The starting design was a nanobody (VHH) of 124 residues. Its target was a histone acetyltransferase Rv0428c-like SH3 domain-containing protein from Micrococcaceae, possibly represented by a single domain.

Target sequence: MLNIDDLRPGDRVVLRYRLDQPAPTGHGETLTDALGEIVTVTETSVSVQTRREVVTVKRSRITHAKRVPPPPPRRARRPQQQ

Starting design: QVQLQESGGGLVQPGSSLRLSCAASGFDFLEYDMHWVRQAPGKGPEWVSSIDWDGSEINYATSVKGRFSISRDNPSKTLYLQMNSLRPEDSAVYYCAANSVYGFYDSRLEFDYRGQGTQVTVSS

Co-folded model of the target and the binder:
């Protein structure tokens, strides 16, 4: 687990954070993950470039963070060897 | 389909060594941290050791530290556990287990995948 204060632009991470939705029926909070490269860190937020979009998360909503390995390299249009 | 297949267990005397292997298929091995977990009859599972995706972080349960050595061979998608100075207390079914490097887990006994296990029996 990373300390949130150690997050830097260029790090590839997964962040788990709370969503704005209230907990259904009073049981637990709704959590989600953002996977990608950190592009911006401010005093109040972290922005992550995921596969589809940039996701901006308030630091106060982040419950877990860790660095992740780069994906294995792949050549375009080449079949994956078995 | 994901498969984790353990091998190398057996019946040995105290003080002996065994090497367990775990052959992995059906997932990107480099995207998983690997674990060994054991379970003796009538007891709960016990986490034994872990090794991260690139082998740079290795951890052991206090009960096995200094006697067991975990390793992985990423090209062959194989996890190993070298068990030295075996004791009767090490007798258990040993399971290979895998957790995504992208996942978050609530305990050391929570795994994405677990194999069927291999029996290790240490008895005189």
């Amino acid at each position: 687990m990373l300390n949130i204060d150690d997050l830097r632009p260029g790090d590839r991470v997964v962040l788990r954070y709370r969503l704005d939705q209230p907990a259904p029926t009073g049981h637990g909070e709704t959590l989600t993950d953002a996977l990608g490269e950190i592009v911006t860190v401010t005093e109040t937020s972290v922005s992550v470039q995921t596969r589809r979009e940039v996701v901006t998360v308030k630091r106060s909503r982040i419950t877990h963070a860790k660095r992740v390995p780069p994906p294995p390299p792949r050549r375009a249009r080449r079949p994956q060897q078995q | 389909q994901v498969q984790l297949q353990e091998s190398g267990g057996g019946l040995v005397q105290p003080g002996s060594s065994l090497r367990l292997s775990c052959a992995a298929s059906g997932f990107d091995f480099l995207e998983y941290d690997m674990h060994w977990v054991r379970q003796a009859p009538g007891k709960g599972p016990e986490w034994v050791s872990s090794i991260d995706w690139d082998g740079s972080e290795i951890n052991y349960a206090t009960s096995v530290k200094g006697r067991f050595s975990i390793s992985r061979d990423n090209p062959s998608k194989t996890l190993y556990l070298q068990m030295n100075s075996l004791r009767p207390e090490d007798s258990a079914v040993y399971y290979c287990a895998a957790n995504s490097v992208y996942g978050f887990y609530d305990s050391r006994l929570e795994f994405d995948y677990r194999g069927q296990g291999t029996q290790v029996t240490v008895s005189s």

Binding was never measured, and every structure and outcome here is a computed prediction. Residues are numbered sequentially along each chain, without an antibody numbering scheme.

The binder sat on the target mainly through CDR3. Its F104 lay among target M1, V14, R16, D33, H64, A65 and K66, mostly strand residues, while Y102 covered target L35 and V68. Binder V101 and G103 made backbone hydrogen bonds to target K66. V101 and the CDR2 residue W53 both rested against P69 in a target loop.

## Trial 1: W53I, G103D, F104W

W53I shrank the side chain against target P69, G103D added an acid at a backbone link to target K66, and F104W enlarged the ring on the target's strands. Where these substitutions were made, predicted affinity slipped. No reliable pose emerged. Altering both aromatics may have spoiled the fit, but the three effects could not be separated.

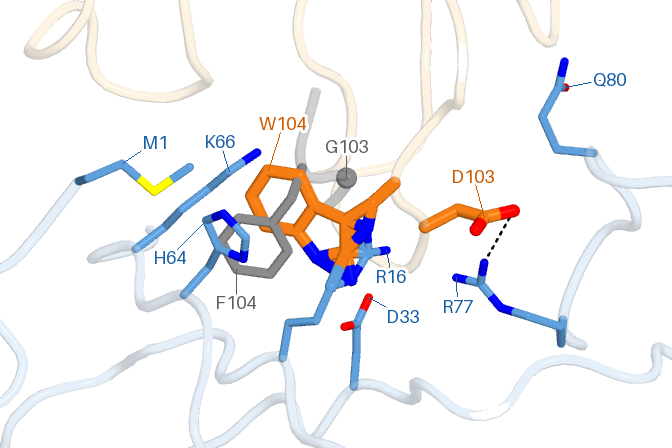
F104W and G103D near target M1, R16, D33, H64 and K66, with old side chains gray, new ones orange and target residues blue. Dashes in these pictures mark polar contacts in a single prediction; the text follows the consensus of the predictions, so the two can differ.

## Trial 2: W53M

W53M replaced the CDR2 indole lying on target P69 with a flexible thioether. Compared with the running best, it produced looser predicted binding. The binder could not be placed with confidence. Proline rings stack well on aromatic faces, so hydrophobicity alone was probably not enough here.

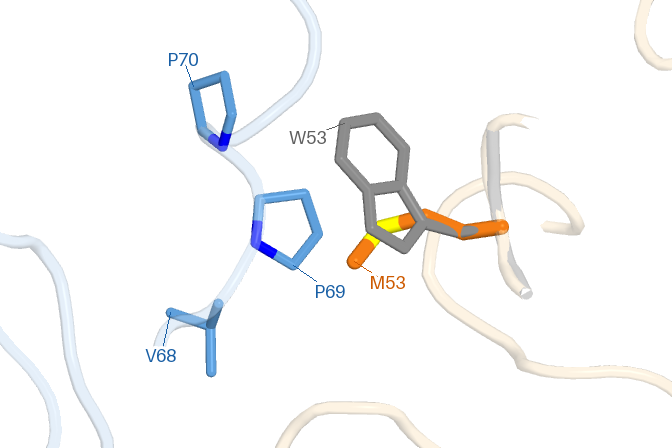
W53M, overlaid on the earlier pose, beside target V68, P69 and P70.

## Trial 3: V101P, G103N, F104L

In CDR3, V101P and G103N changed both residues hydrogen-bonded to target K66, and F104L removed the ring near target V14 and H64. The substitutions reduced predicted affinity and left the pose uncertain. Proline lacks an amide hydrogen and restricts the backbone, which may have disturbed the loop, though the other changes could also have contributed.

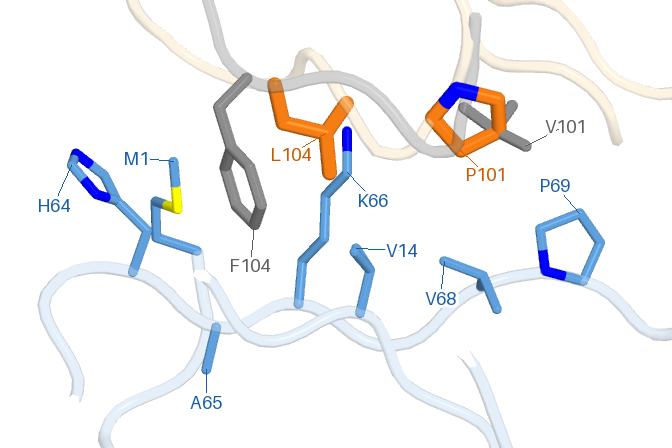
F104L and V101P, overlaid on the earlier pose, near target V14, H64, K66 and P69.

## Trial 4: G103W

G103W put an indole on the CDR3 glycine whose backbone bonded to target K66. With this substitution, modelled affinity fell. There was no dependable pose to inspect, but a broad, rigid ring may have suited the charged surroundings poorly.

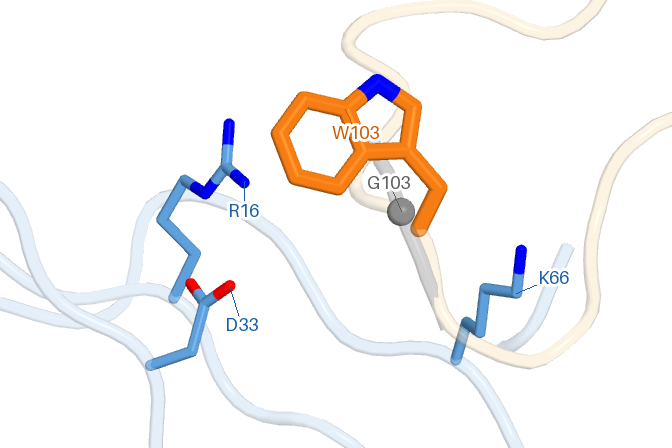
G103W with target R16, D33 and K66.

## Trial 5: D28E, E31S, S100R

In CDR1, D28E lengthened an acid with no lasting target contact, and E31S removed one that grazed target P71 and P72. In CDR3, S100R changed a serine that brushed target K66. Against the running best, the set produced looser predicted binding, with no clear placement. The added net positive charge may have been unfavorable near K66, but such faint contacts offered little explanation.

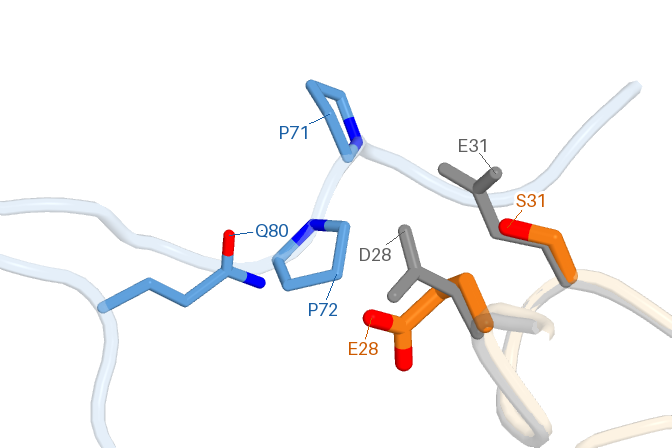
D28E and E31S, overlaid on the earlier pose, with target P71, P72 and Q80.

## Trial 6: D52N

D52N neutralized a CDR2 aspartate that had no persistent contact with the target. The substitution enhanced predicted affinity, and this variant became the running best.

N52 made no stable contact either, but the pose shifted. Binder W53 now hydrogen-bonded to the backbone of target R67 and lay along V68, P69 and P70, while binder S56 also bonded to R67. Binder F104 no longer reached target M1. The benefit was presumably indirect, perhaps because CDR2 settled differently without the charge.

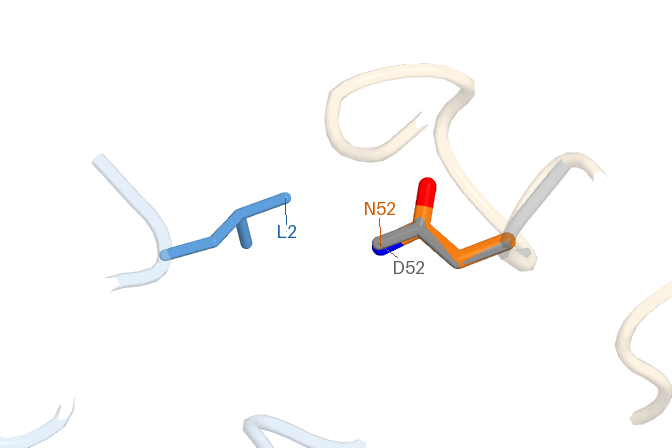
D52N, with the old binder laid onto the new pose, and target L2.

## Trial 7: W53L, S56I, Y102E

W53L removed the indole along target V68 to P70, S56I removed the hydroxyl by target R67, and Y102E put an acid where tyrosine covered target L35 and V68. Where all three were made, predicted affinity dropped sharply. No trustworthy pose remained. Lost ring packing, a lost hydrogen bond and a charge on a nonpolar patch were all plausible causes.

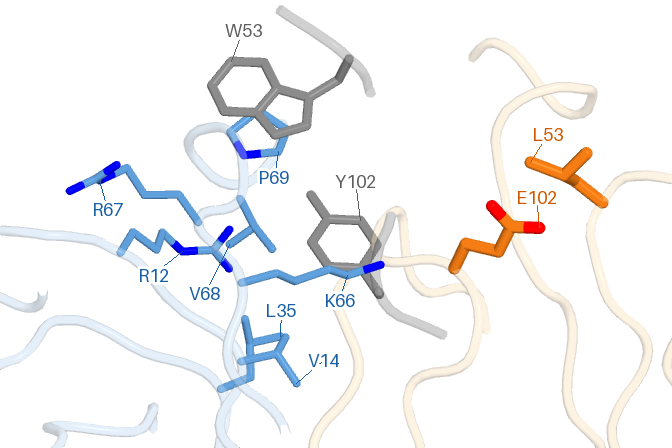
Y102E and W53L near target L35, R67, V68 and P69.

## Trial 8: F104D

F104D exchanged the CDR3 ring contacting target V14, R16, D33, H64, A65 and K66 for a short carboxylate. Relative to the running best, it produced much looser predicted binding, and the pose was unresolved. Despite its basic residues, this site probably needed a broad nonpolar face. Target D33 may also have repelled the acid.

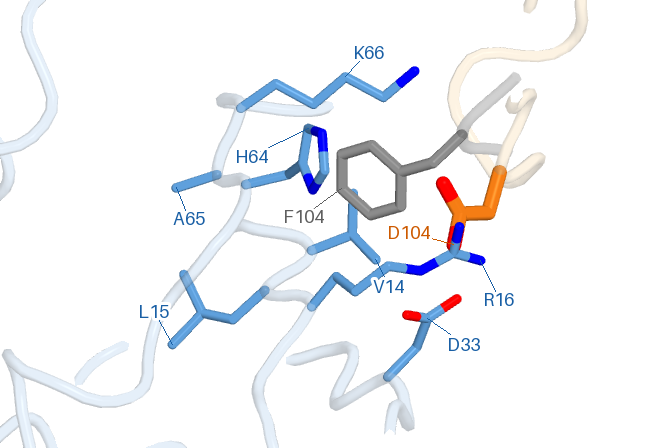
F104D, overlaid on the earlier pose, among target V14, R16, D33, H64 and K66.

## Trial 9: N52G, S56E, F104I

N52G changed a CDR2 residue without regular target contact, S56E replaced the serine bonded to target R67, and F104I swapped the ring on the target's strands for a branched chain. The substitutions greatly reduced predicted affinity, leaving no credible placement. Isoleucine may have covered the site less well, although the CDR2 changes confounded that reading.

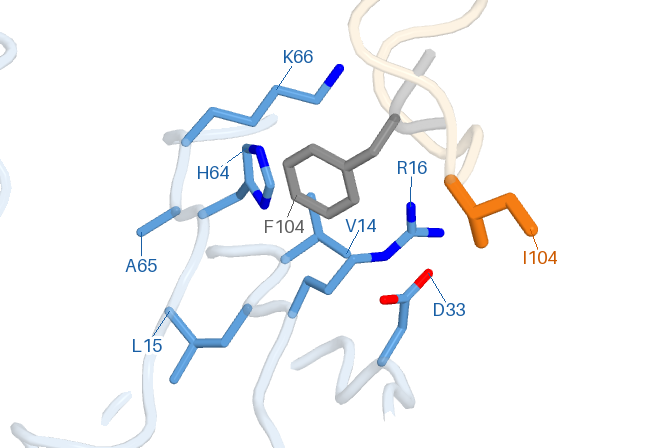
F104I, overlaid on the earlier pose, among target V14, R16, H64, A65 and K66.

## Trial 10: L30Y, S56G, D112A

L30Y enlarged a CDR1 residue that grazed target P69, S56G removed the side chain by target R67, and D112A neutralized a CDR3 residue with no settled target contact. With these substitutions, computed affinity slipped. Y30 packed against P69, while G56 and A112 made no lasting contact. Losing the hydrogen bond to R67 may have outweighed the added packing, but S56G was never tested alone.

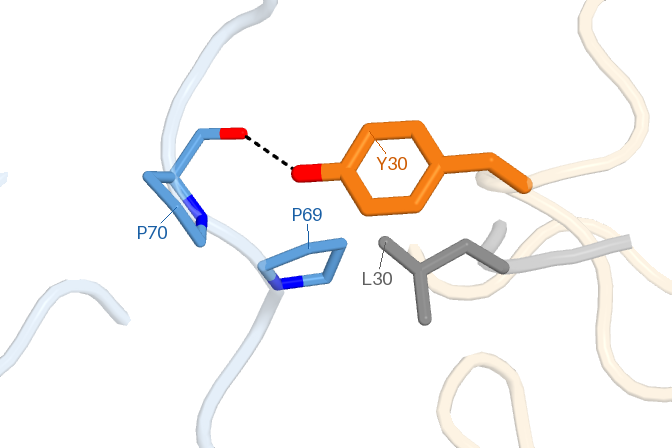
L30Y beside target P69 and P70.

## Trial 11: L30V, V101A, Y102L

L30V shortened the CDR1 residue skimming target P69. In CDR3, V101A trimmed a side chain on target V68 and P69, and Y102L replaced the ring on target L35 and V68. Compared with the running best, they produced tighter predicted binding, and all three were carried forward.

V30 still skimmed P69. A101 gave up V68 but kept P69 and its backbone bond to target K66, and L102 retained the tyrosine's partners. Elsewhere, binder E57 gained a hydrogen bond to the backbone of target M1, and binder F104 touched M1 again. The smaller side chains may together have let the binder seat more closely.

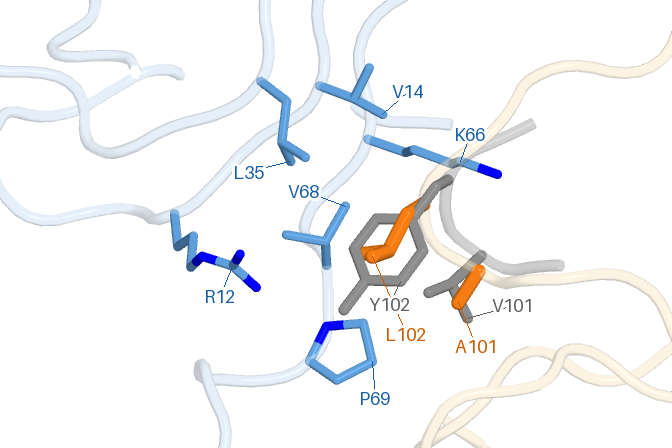
Y102L and V101A near target L35, K66, V68 and P69.

## Trial 12: W53K

W53K put lysine in place of the CDR2 indole that lay along target R67 to P70 and bonded to the R67 backbone. The substitution strongly reduced predicted affinity, and no reliable pose was found. Lysine offered no flat face for the prolines, and its charge was probably unwelcome beside R67.

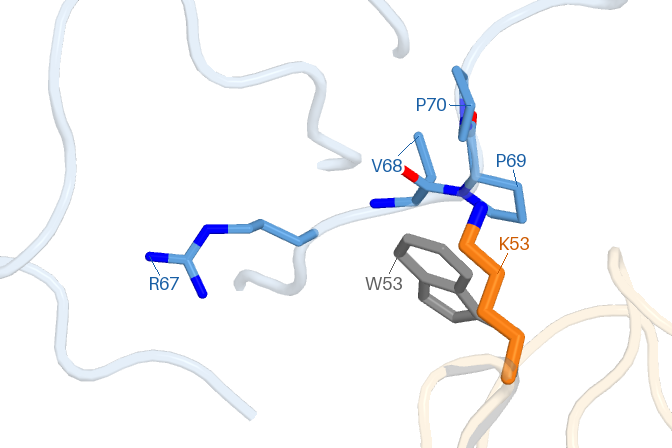
W53K, overlaid on the earlier pose, along target R67, V68, P69 and P70.

## Trial 13: V30I, L102F, F104L

V30I enlarged the residue brushing target P69, L102F returned a ring to target L35 and V68, and F104L removed the ring between target M1 and the strands. Where these were made, modelled affinity fell steeply. The placement was uncertain. Leucine at 104 was a reasonable suspect, given trial 8, but crowding at 102 could not be excluded.

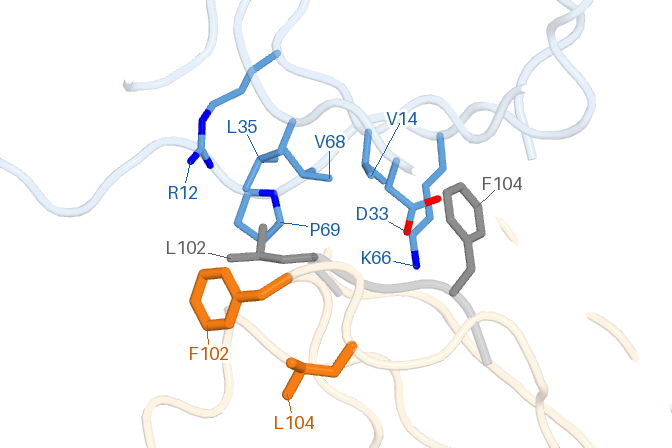
F104L and L102F, overlaid on the earlier pose, near target V14, D33, L35, K66 and V68.

## Trial 14: W53M, L102Y, F104S

W53M replaced the indole on target R67 to P70, L102Y restored tyrosine by target L35 and V68, and F104S cut back the ring on the target's strands. Against the running best, they produced far looser predicted binding, without a dependable pose. Tyrosine at 102 had been accommodated earlier, so losing the other two rings seemed the likelier cause.

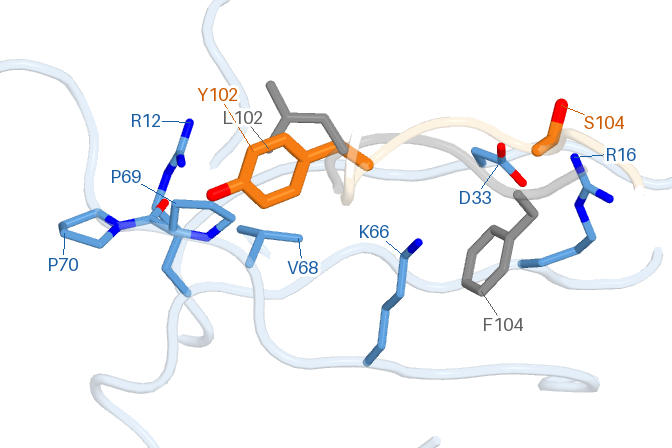
L102Y and F104S, overlaid on the earlier pose, near target R16, D33, K66 and V68.

## Trial 15: E57F

E57F replaced the CDR2 glutamate hydrogen-bonded to the backbone of target M1. The substitution reduced predicted affinity. F57 rested against M1, but the hydrogen bond was gone, suggesting that the polar link was worth more here than nonpolar contact.

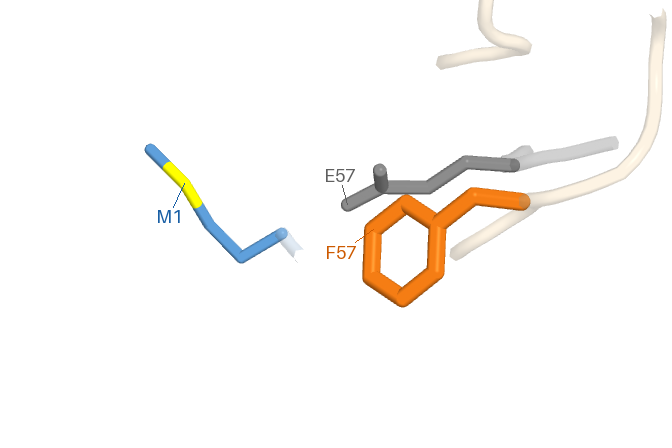
E57F beside target M1.

## Trial 16: G103R

G103R added a long, basic side chain to the CDR3 glycine bonded to target K66. Where it was made, predicted affinity climbed, and the variant became the running best. R103 kept the backbone bond and acquired no new partner, while binder F104 now also reached target L15. Arginine may have steadied the loop while bending aside more easily than the tryptophan tried on the starting design, though the contacts did not establish this.

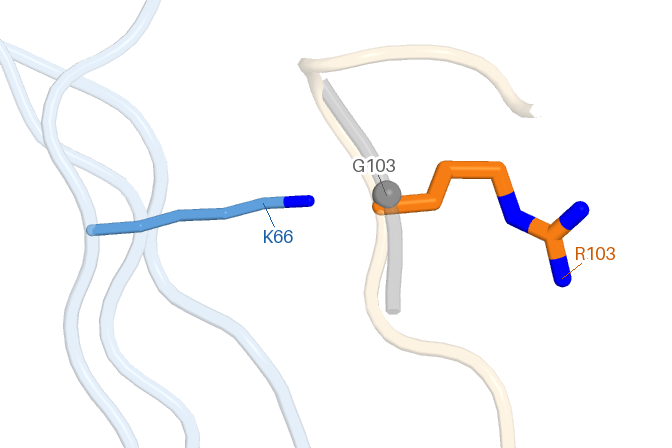
G103R beside target K66.

## Trial 17: V30I, R103E, F104T

V30I enlarged the residue grazing target P69, R103E reversed the charge at a backbone link to target K66, and F104T put a small polar residue in place of the ring on the target's strands. Compared with the running best, the set produced much looser predicted binding. No convincing pose emerged. Loss of the ring probably contributed, though the charge reversal was not isolated.

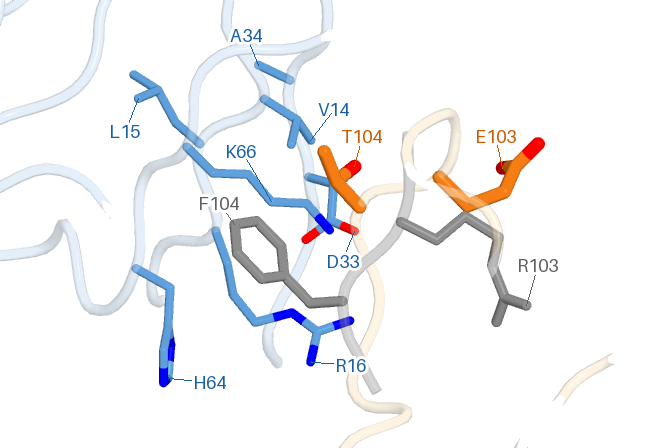
F104T and R103E, overlaid on the earlier pose, near target V14, L15, R16, D33 and K66.

## Trial 18: W53T

W53T shortened the CDR2 residue that spanned target R67 to P70 and bonded to the R67 backbone. The substitution greatly reduced predicted affinity. T53 only brushed P69. Binder D33 also lost its salt bridge to target K66, and binder E57 its packing on target M1, so the indole probably helped position the wider interface.

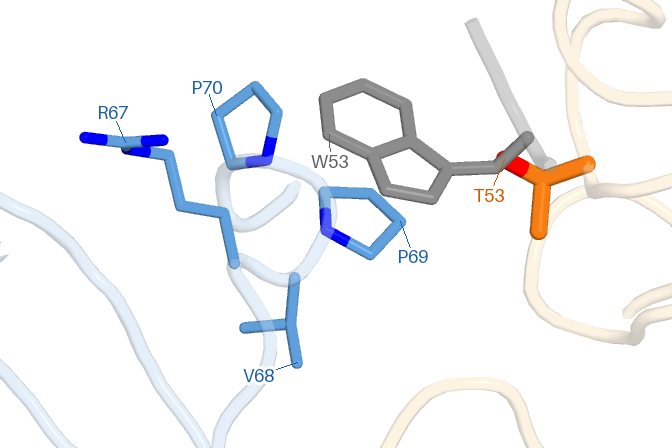
W53T along target R67, V68, P69 and P70.

## The final design and what the predictions favored

The best design overall came from trial 16 and carried L30V, D52N, V101A, Y102L and G103R. Its predicted binding was far better than that of the starting design, and its interface was modelled with moderate confidence.

Final design: QVQLQESGGGLVQPGSSLRLSCAASGFDFVEYDMHWVRQAPGKGPEWVSSINWDGSEINYATSVKGRFSISRDNPSKTLYLQMNSLRPEDSAVYYCAANSALRFYDSRLEFDYRGQGTQVTVSS

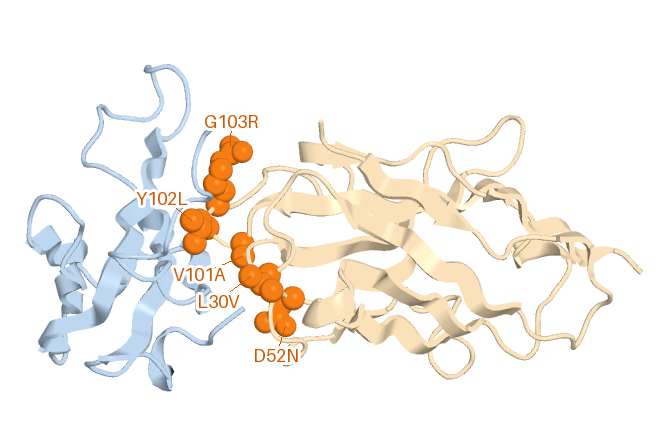
The whole final complex, with the target pale blue, the binder pale orange and side chains that differ from the start as orange spheres.

The predictions favored two aromatic anchors on the binder: tryptophan at 53, along target R67 to P70, and phenylalanine at 104, against target M1, V14 to R16 and H64 to K66. Every variant that replaced either fared worse, although only aspartate was tested alone at 104.

Binder positions 101 and 103 held target K66 through backbone hydrogen bonds. Arginine was favored over glycine at 103. A small alanine at 101 and a nonpolar leucine at 102, covering target L35 and V68, were favored as a set with valine at 30. Neutral asparagine at 52 was preferred to aspartate, apparently through its effect on the pose.

Around this core, polar binder residues matched a basic surface. Binder D33, D54 and D106 formed salt bridges with target K66, R67 and R16 respectively, though none was varied. Binder S56 hydrogen-bonded to target R67, and binder E57 to the backbone of target M1. The predictions argued for keeping these links, and against aliphatic or polar replacements for either anchor, tryptophan at 103 and phenylalanine at 57.